Scientist: A tryptophan sits in a loop of our target, an anti-sigma factor antagonist from Streptomycetaceae, beside the strands where the nanobody is placed.

The target is: MREDVTVTDPLFQVSTTLDGDVPGLWLVGELDLDGTAKLRAALDDCFARPSDCVVLNLWGLRFCDCAGLNVLLEAKVTADRIGTELCVEGARAQVARLLALTGADEVFADSVQRLPPRTL

The starting nanobody is: QVKLQESGGGLVQPGESLTLSCAVSVRLSSVLEMGWYRQAPGKQREMVASIDIFDYTDYLDSVKGRFTVSRDNTKNTVKLQMNSLKPEDTAIYYCNAHSRERRRPREYWGQGTQVTVSS

Modelled complex:
Amino acid sequence: MREDVTVTDPLFQVSTTLDGDVPGLWLVGELDLDGTAKLRAALDDCFARPSDCVVLNLWGLRFCDCAGLNVLLEAKVTADRIGTELCVEGARAQVARLLALTGADEVFADSVQRLPPRTL
Amino acid sequence: QVKLQESGGGLVQPGESLTLSCAVSVRLSSVLEMGWYRQAPGKQREMVASIDIFDYTDYLDSVKGRFTVSRDNTKNTVKLQMNSLKPEDTAIYYCNAHSRERRRPREYWGQGTQVTVSS
Repeated sequence: MREDVTVTDPLFQVSTTLDGDVPGLWLVGELDLDGTAKLRAALDDCFARPSDCVVLNLWGLRFCDCAGLNVLLEAKVTADRIGTELCVEGARAQVARLLALTGADEVFADSVQRLPPRTL
Repeated sequence: QVKLQESGGGLVQPGESLTLSCAVSVRLSSVLEMGWYRQAPGKQREMVASIDIFDYTDYLDSVKGRFTVSRDNTKNTVKLQMNSLKPEDTAIYYCNAHSRERRRPREYWGQGTQVTVSS
């Protein structure tokens, strides 16, 4: 008898943190077409509250395909339009390789330039 | 803020088994990834096994099929079952956790537990 309890753990999770007033979105698992609606909803909610900076952390993201990448690029376009700095951090392995191969890593490179200045 | 405590190390003969355990001070669901690392004398620390919140696992090639990492969310523990131990597995084994922080995950380490496989 099969003990398939139909525990279908989501393969993709988005969670939100706040460090002071800076929201952080943490992507964990595999981001493909099935996860894009969840990610868009989280981004929409995040961008609805004005902020100078949003951190999008990809360290826990094990896999991303072109559908996932498109949502990340859409987020950058939206952030630029509304005047919010989008800081994309922590990509590893396959995800880092995807960003490098597509040139998206350069699209997100400005996140370092948005660090607070030292002369305050 | 995350505290890790390893246990279960010891001295064994080749071919025997050991189970390492790591007690974690926070809920495992709040930790992005747990792992086991080892360091033999004179060598660099290396990843042995990792497990994430979806129970996705990765292993060092030389331990695949012999070692199994698992987690128990109700006991807040992560275990490493080590079967068919070899003298080359002799090392200090460390539990490791990556937790969500502002921009990068924060890394936490246990104190380590000695595993010795006699030759």

Colleague: That is target W59, numbering each chain sequentially rather than by an antibody scheme. All structures and binding effects here are computed, not measured. Each design mutates the best nanobody so far, the template, and is compared with it.

Scientist: Binder E33, in CDR1, rests against target W59. How does predicted affinity change with E33F?

Colleague: It falls, and the binder has no reliable placement. A rigid ring may fit poorly beside W59, so E33 stays.

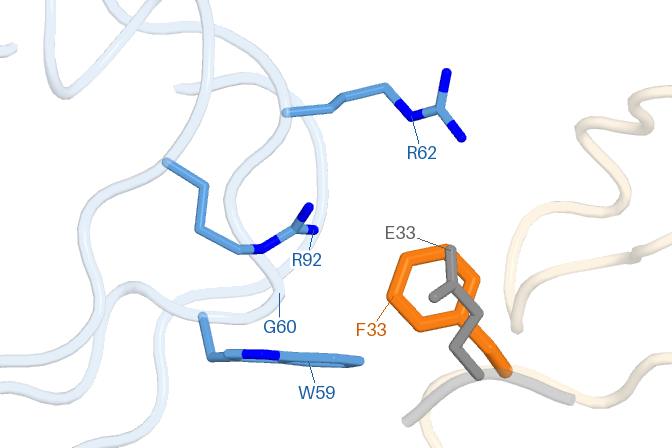
E33F near W59 and R62, with the old side chain gray, the new one orange and target residues blue. Each close-up shows one of several predicted models, with close polar atoms joined by dashes; the description keeps to bonds found in a majority of the models.

Scientist: In CDR3, E101 grazes target W26, while R104 grazes W26, N57 and E89. Would you expect E101S with R104K to destabilise the complex?

Colleague: Yes, it is likely much less stable, with no dependable pose. Such light contacts don't explain so large a loss.

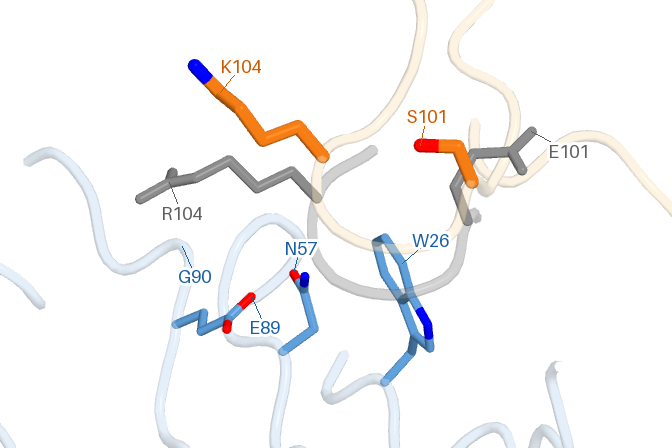
R104K and E101S near W26, N57 and E89.

Scientist: Also in CDR3, H98 touches target W59, and P105 touches W26 and W59. Is predicted binding worse or better with H98I, E101G and P105V?

Colleague: Better, and this becomes the template. I98 and V105 meet W59, G101 skims W26, and binder R103 adds contact with E89. Glycine may let the loop settle, but the credit is shared.

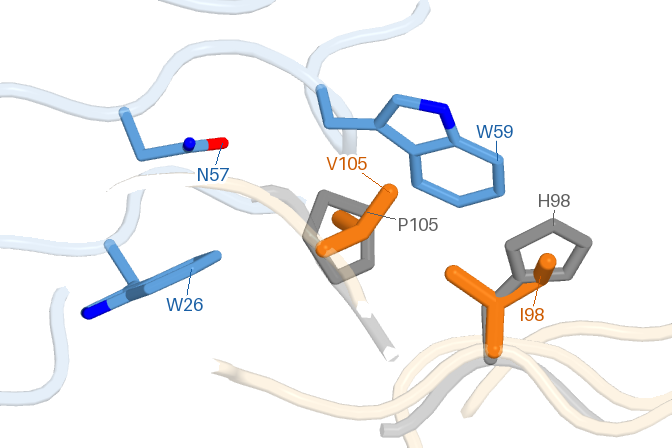
P105V and H98I near W26, N57 and W59.

Scientist: I98 touches target W59. R103 contacts V55, C87 and E89, salt-bridging E89 and making a backbone hydrogen bond to N57. How do you evaluate I98H with R103Y?

Colleague: Predicted affinity increases, so both carry forward. H98 meets W59. Y103 trades the salt bridge for a place against V22, V55 and L115, keeping the N57 bond; that nonpolar patch plausibly suits a ring. Binder R104 now reaches E89, and R100 hydrogen-bonds to Q13.

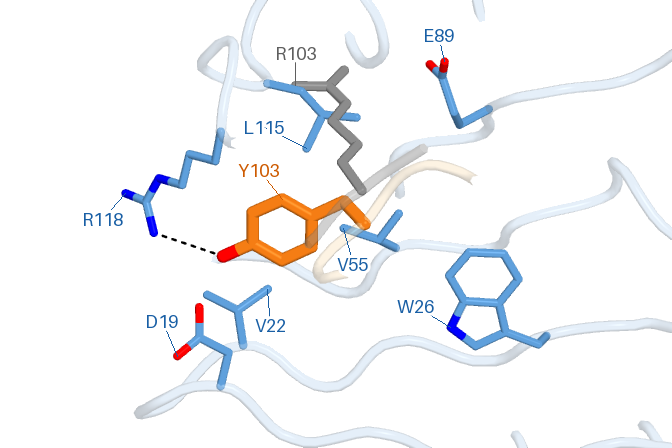
R103Y near V22, V55, E89 and L115.

Scientist: With Y103 on that patch and V105 against target W59, how would you categorise Y103M with V105D?

Colleague: Strongly affinity-reducing in the prediction, with no convincing pose. Losing the ring could hurt, as could burying a carboxylate against tryptophan. The template stands.

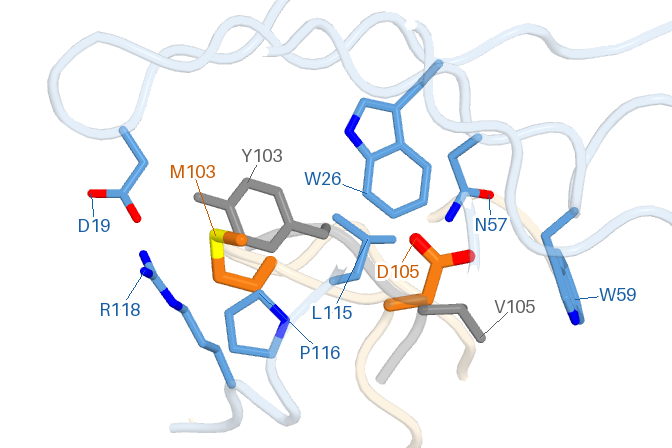
Y103M and V105D overlaid on the template's pose, near W26, W59 and L115.

Scientist: Binder R100 hydrogen-bonds to target Q13 and S15 and lies against W26, which G101 brushes. Is R100Q with G101S likely to harm binding?

Colleague: Yes, likely very harmful. Q100 keeps only W26, S101 makes no lasting contact, and binder R104 leaves E89. The lost bonds or the lost glycine could be responsible.

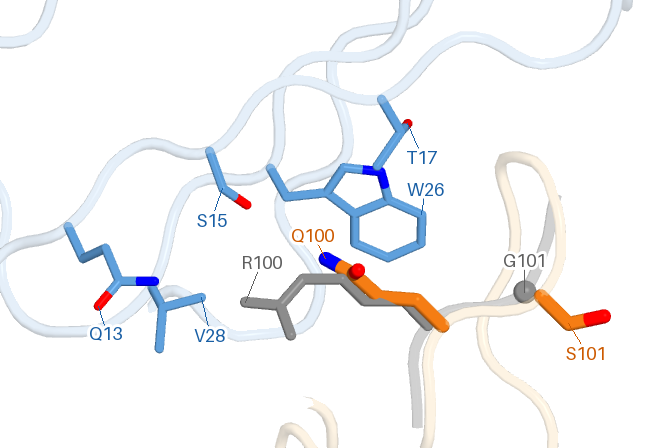
R100Q and G101S near Q13, S15 and W26.

Scientist: L32, in CDR1, touches both target tryptophans, and Y103 covers the V55 patch. What happens to predicted affinity with L32R and Y103M?

Colleague: It falls sharply, and the pose is uncertain. A charge may sit badly where leucine meets those rings, though methionine is also suspect.

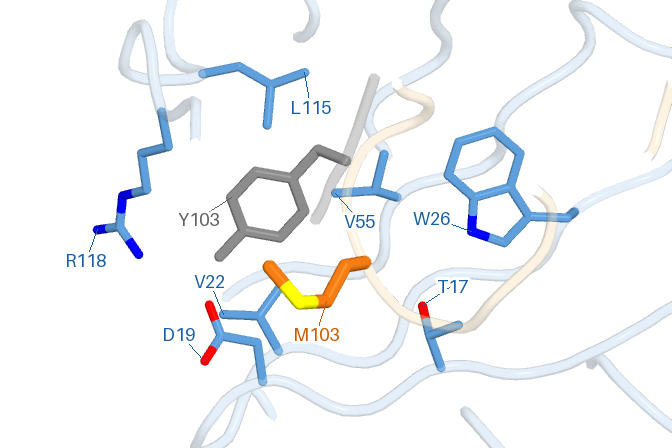
Y103M overlaid on the template's pose, near V22, V55 and L115.

Scientist: At those same positions, would you expect L32Y with Y103W to destabilise the complex?

Colleague: Yes, likely by a lot. Yet Y32 keeps both tryptophans and adds target V28, while W103 retains tyrosine's partners. Binder R100 gains T17 but loses its Q13 bond. These contacts don't readily explain the drop.

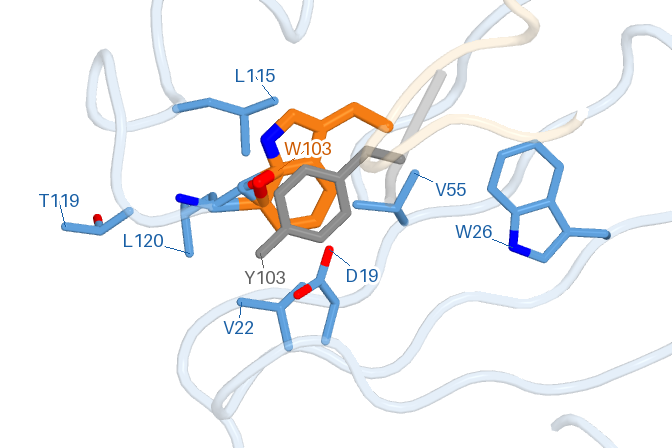
Y103W near V22, V55 and L115.

Scientist: In CDR3, R102 salt-bridges target D19, V105 touches W59, and R106 has no regular partner. Is predicted binding worse or better with R102H, V105M and R106F?

Colleague: Much worse. H102 hydrogen-bonds to D19 and makes a backbone bond to T17, M105 meets both tryptophans, and F106 finds nothing. Losing the salt bridge and binder R100's Q13 bond may contribute, but the cause is unclear.

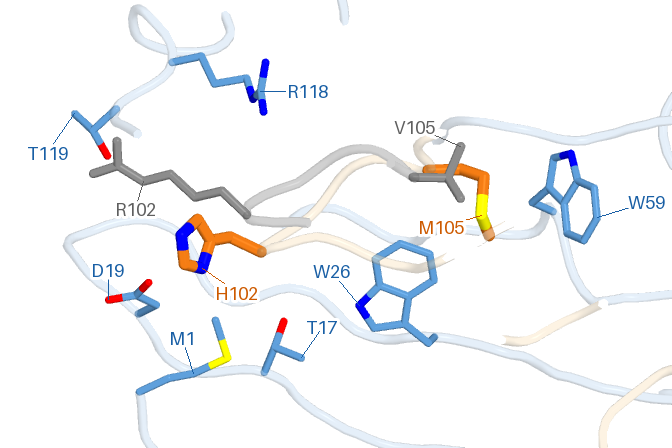
R102H and V105M near T17, D19, W26 and W59.

Scientist: Y103 still covers target V22, V55 and L115, and V105 meets W59. How do you evaluate Y103K with V105T?

Colleague: Predicted affinity decreases greatly. K103 keeps V55 and the N57 bond but loses V22 and L115, and binder R104 leaves E89. T105 touches both tryptophans. Both mutations probably bring too much polarity to nonpolar surfaces.

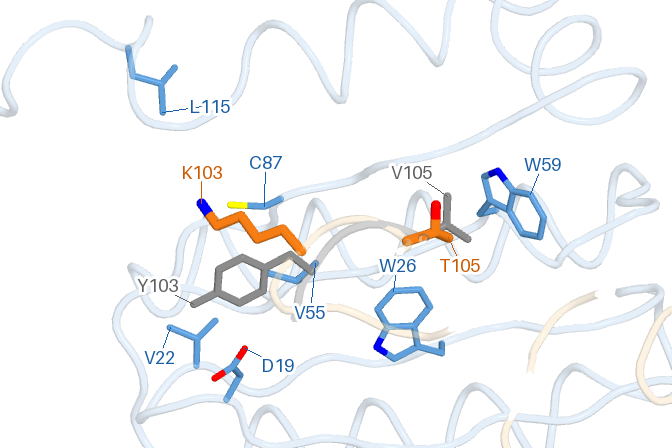
Y103K and V105T near V22, V55, W59 and L115.

Scientist: In CDR2, I53 touches target Q13 and V28, and F54 spans L11, F12, Q13, V28 and G29. How would you categorise I53L with F54T?

Colleague: Affinity-enhancing, as modelled, giving a new template. L53 keeps V28. T54 retains all but G29 and hydrogen-bonds to R62, so a small hydroxyl group may suit this partly polar edge. CDR3 contacts shift too: R100 exchanges target Q13 for T16 and T17, and R102 leaves D19.

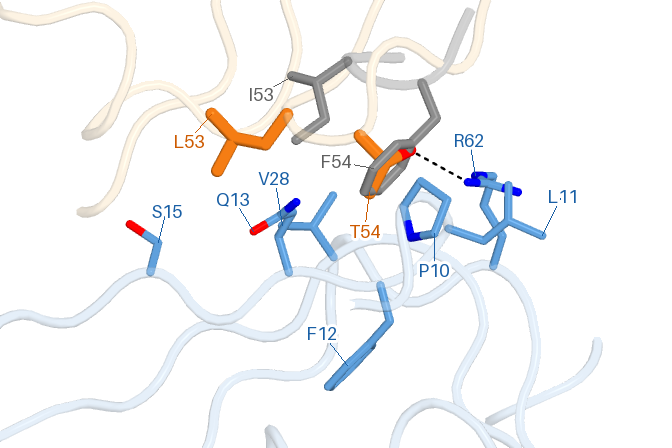
F54T and I53L near L11, F12, Q13, V28 and R62.

Scientist: Binder R102 now salt-bridges target D21, bonds to P116's backbone and lies against the like-charged R118. Y103 touches V55 and L115, and V105 both tryptophans. Is combining R102D, Y103V and V105F likely harmful?

Colleague: Yes, the predicted harm is large. D102 lands beside D19, where repulsion is plausible. V103 keeps V55 and N57 but swaps L115 for P116, and F105 still meets both tryptophans. None carries forward.

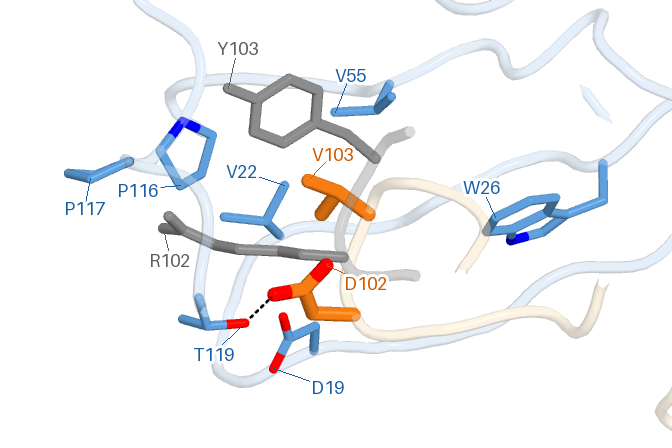
Y103V and R102D near D19, V55 and P116.

Scientist: Binder R100 hydrogen-bonds to target S15 and the T16 backbone, and rests on T17 and W26. How does predicted affinity change with R100P?

Colleague: It rises, so proline joins the template. P100 gives up those bonds but keeps T17 and W26, while binder R102 leaves D21 and R118 for D19. Proline may hold the loop in a useful shape, which glutamine would not.

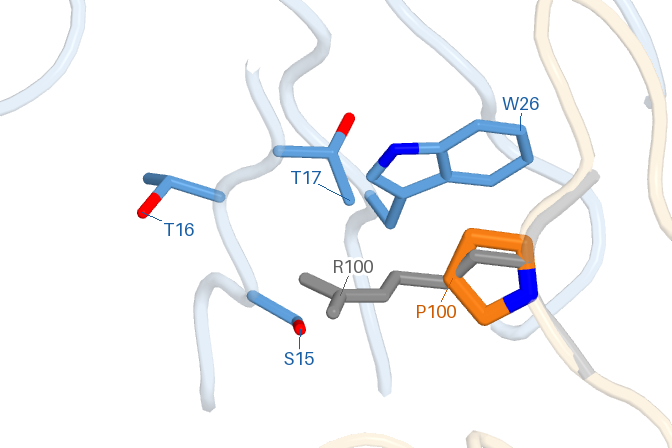
R100P near S15, T16, T17 and W26.

Scientist: H98 touches target W59, P100 meets T17 and W26, and G101 skims D19 and W26. Would H98L, P100E and G101E destabilise the complex?

Colleague: Yes, severely in the prediction, leaving no trustworthy pose. Two new acids near D19, or a changed loop shape, could explain it.

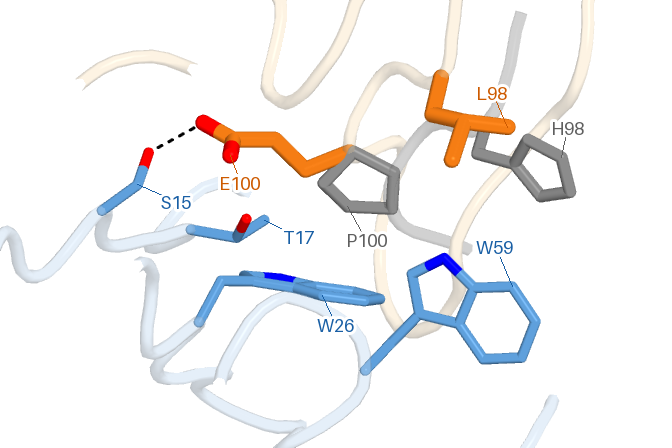
P100E and H98L near T17, W26 and W59.

Scientist: Binder L32, H98 and V105 all touch target W59; L32 and V105 also meet W26, and L32 reaches V28. Is predicted binding worse or better with L32I, H98L and V105I?

Colleague: Far worse, and the binder cannot be placed reliably. The new side chains are all nonpolar, so shape may matter around these rings.

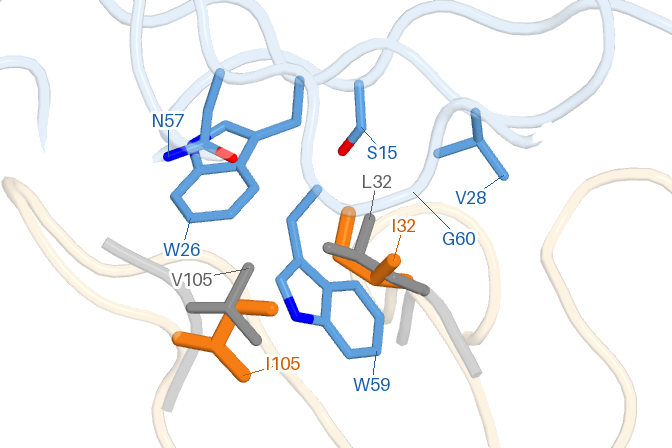
L32I and V105I near W26, V28 and W59.

Scientist: G101 only brushes target D19 and W26. How do you evaluate G101H?

Colleague: Predicted affinity decreases. H101 finds no stable partner. Binder Y103 gains P116, but L32 loses V28 and R102 loses D19. This single mutation suggests glycine's small size or backbone freedom helps the loop fit.

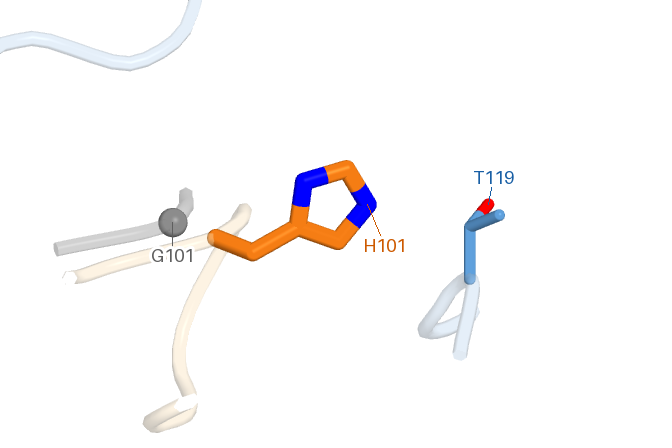
G101H with target T119.

Scientist: With H98 against target W59 and G101 grazing D19 and W26, how would you categorise H98L with G101I?

Colleague: Strongly affinity-reducing by prediction, with no credible pose. Losing glycine may again matter. Every design with H98L fares badly, but it never appears alone, and isoleucine was tolerated there.

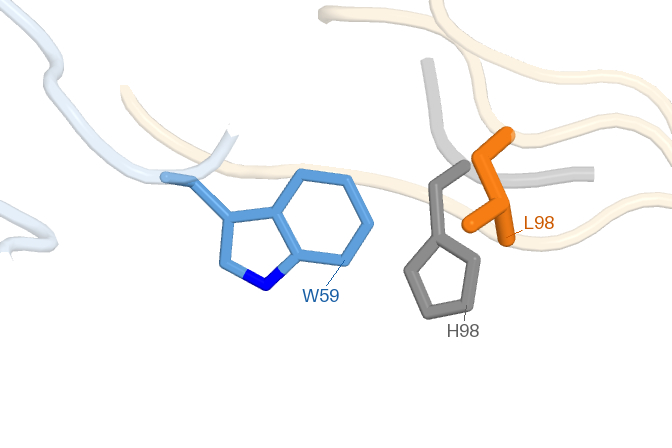
H98L beside W59.

Scientist: Which design is best overall?

Colleague: The template carrying I53L, F54T, R100P, E101G, R103Y and P105V. It has a confidently modelled interface and is predicted to bind far better than the start.

Its sequence is: QVKLQESGGGLVQPGESLTLSCAVSVRLSSVLEMGWYRQAPGKQREMVASIDLTDYTDYLDSVKGRFTVSRDNTKNTVKLQMNSLKPEDTAIYYCNAHSPGRYRVREYWGQGTQVTVSS

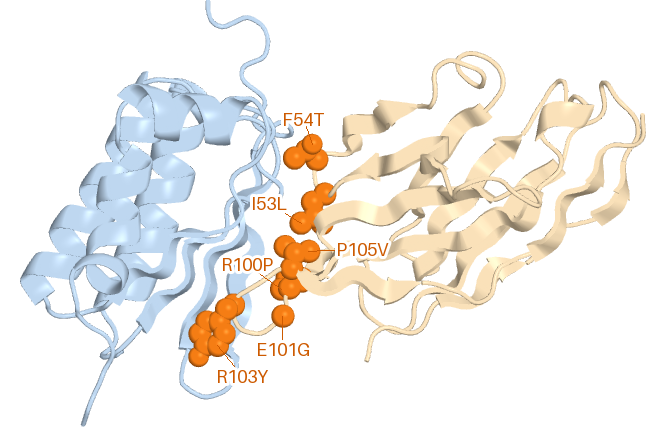
The final complex, with the target pale blue, the binder pale orange and side chains that differ from the start as orange spheres.

Scientist: What does this target want from a binder?

Colleague: The predictions favor a close fit around target W26 and W59, supplied by binder L32, E33, H98 and V105. In CDR3, they favor rigid proline at 100 against T17 and W26, glycine at 101, and tyrosine at 103 against V55, with a backbone bond to N57. Binder R102 sits by D19, and R104 salt-bridges E89. In CDR2, they favor nonpolar L53 on target V28 and small, polar T54 bonding to R62, which binder D52 and Y56 also engage.

They disfavor phenylalanine at 33 and histidine at 101, each tested alone. Less certainly, since these come in combinations, avoid other side chains at 101, charges at 32 or 105, acids near target D19, leucine at 98 and replacing Y103.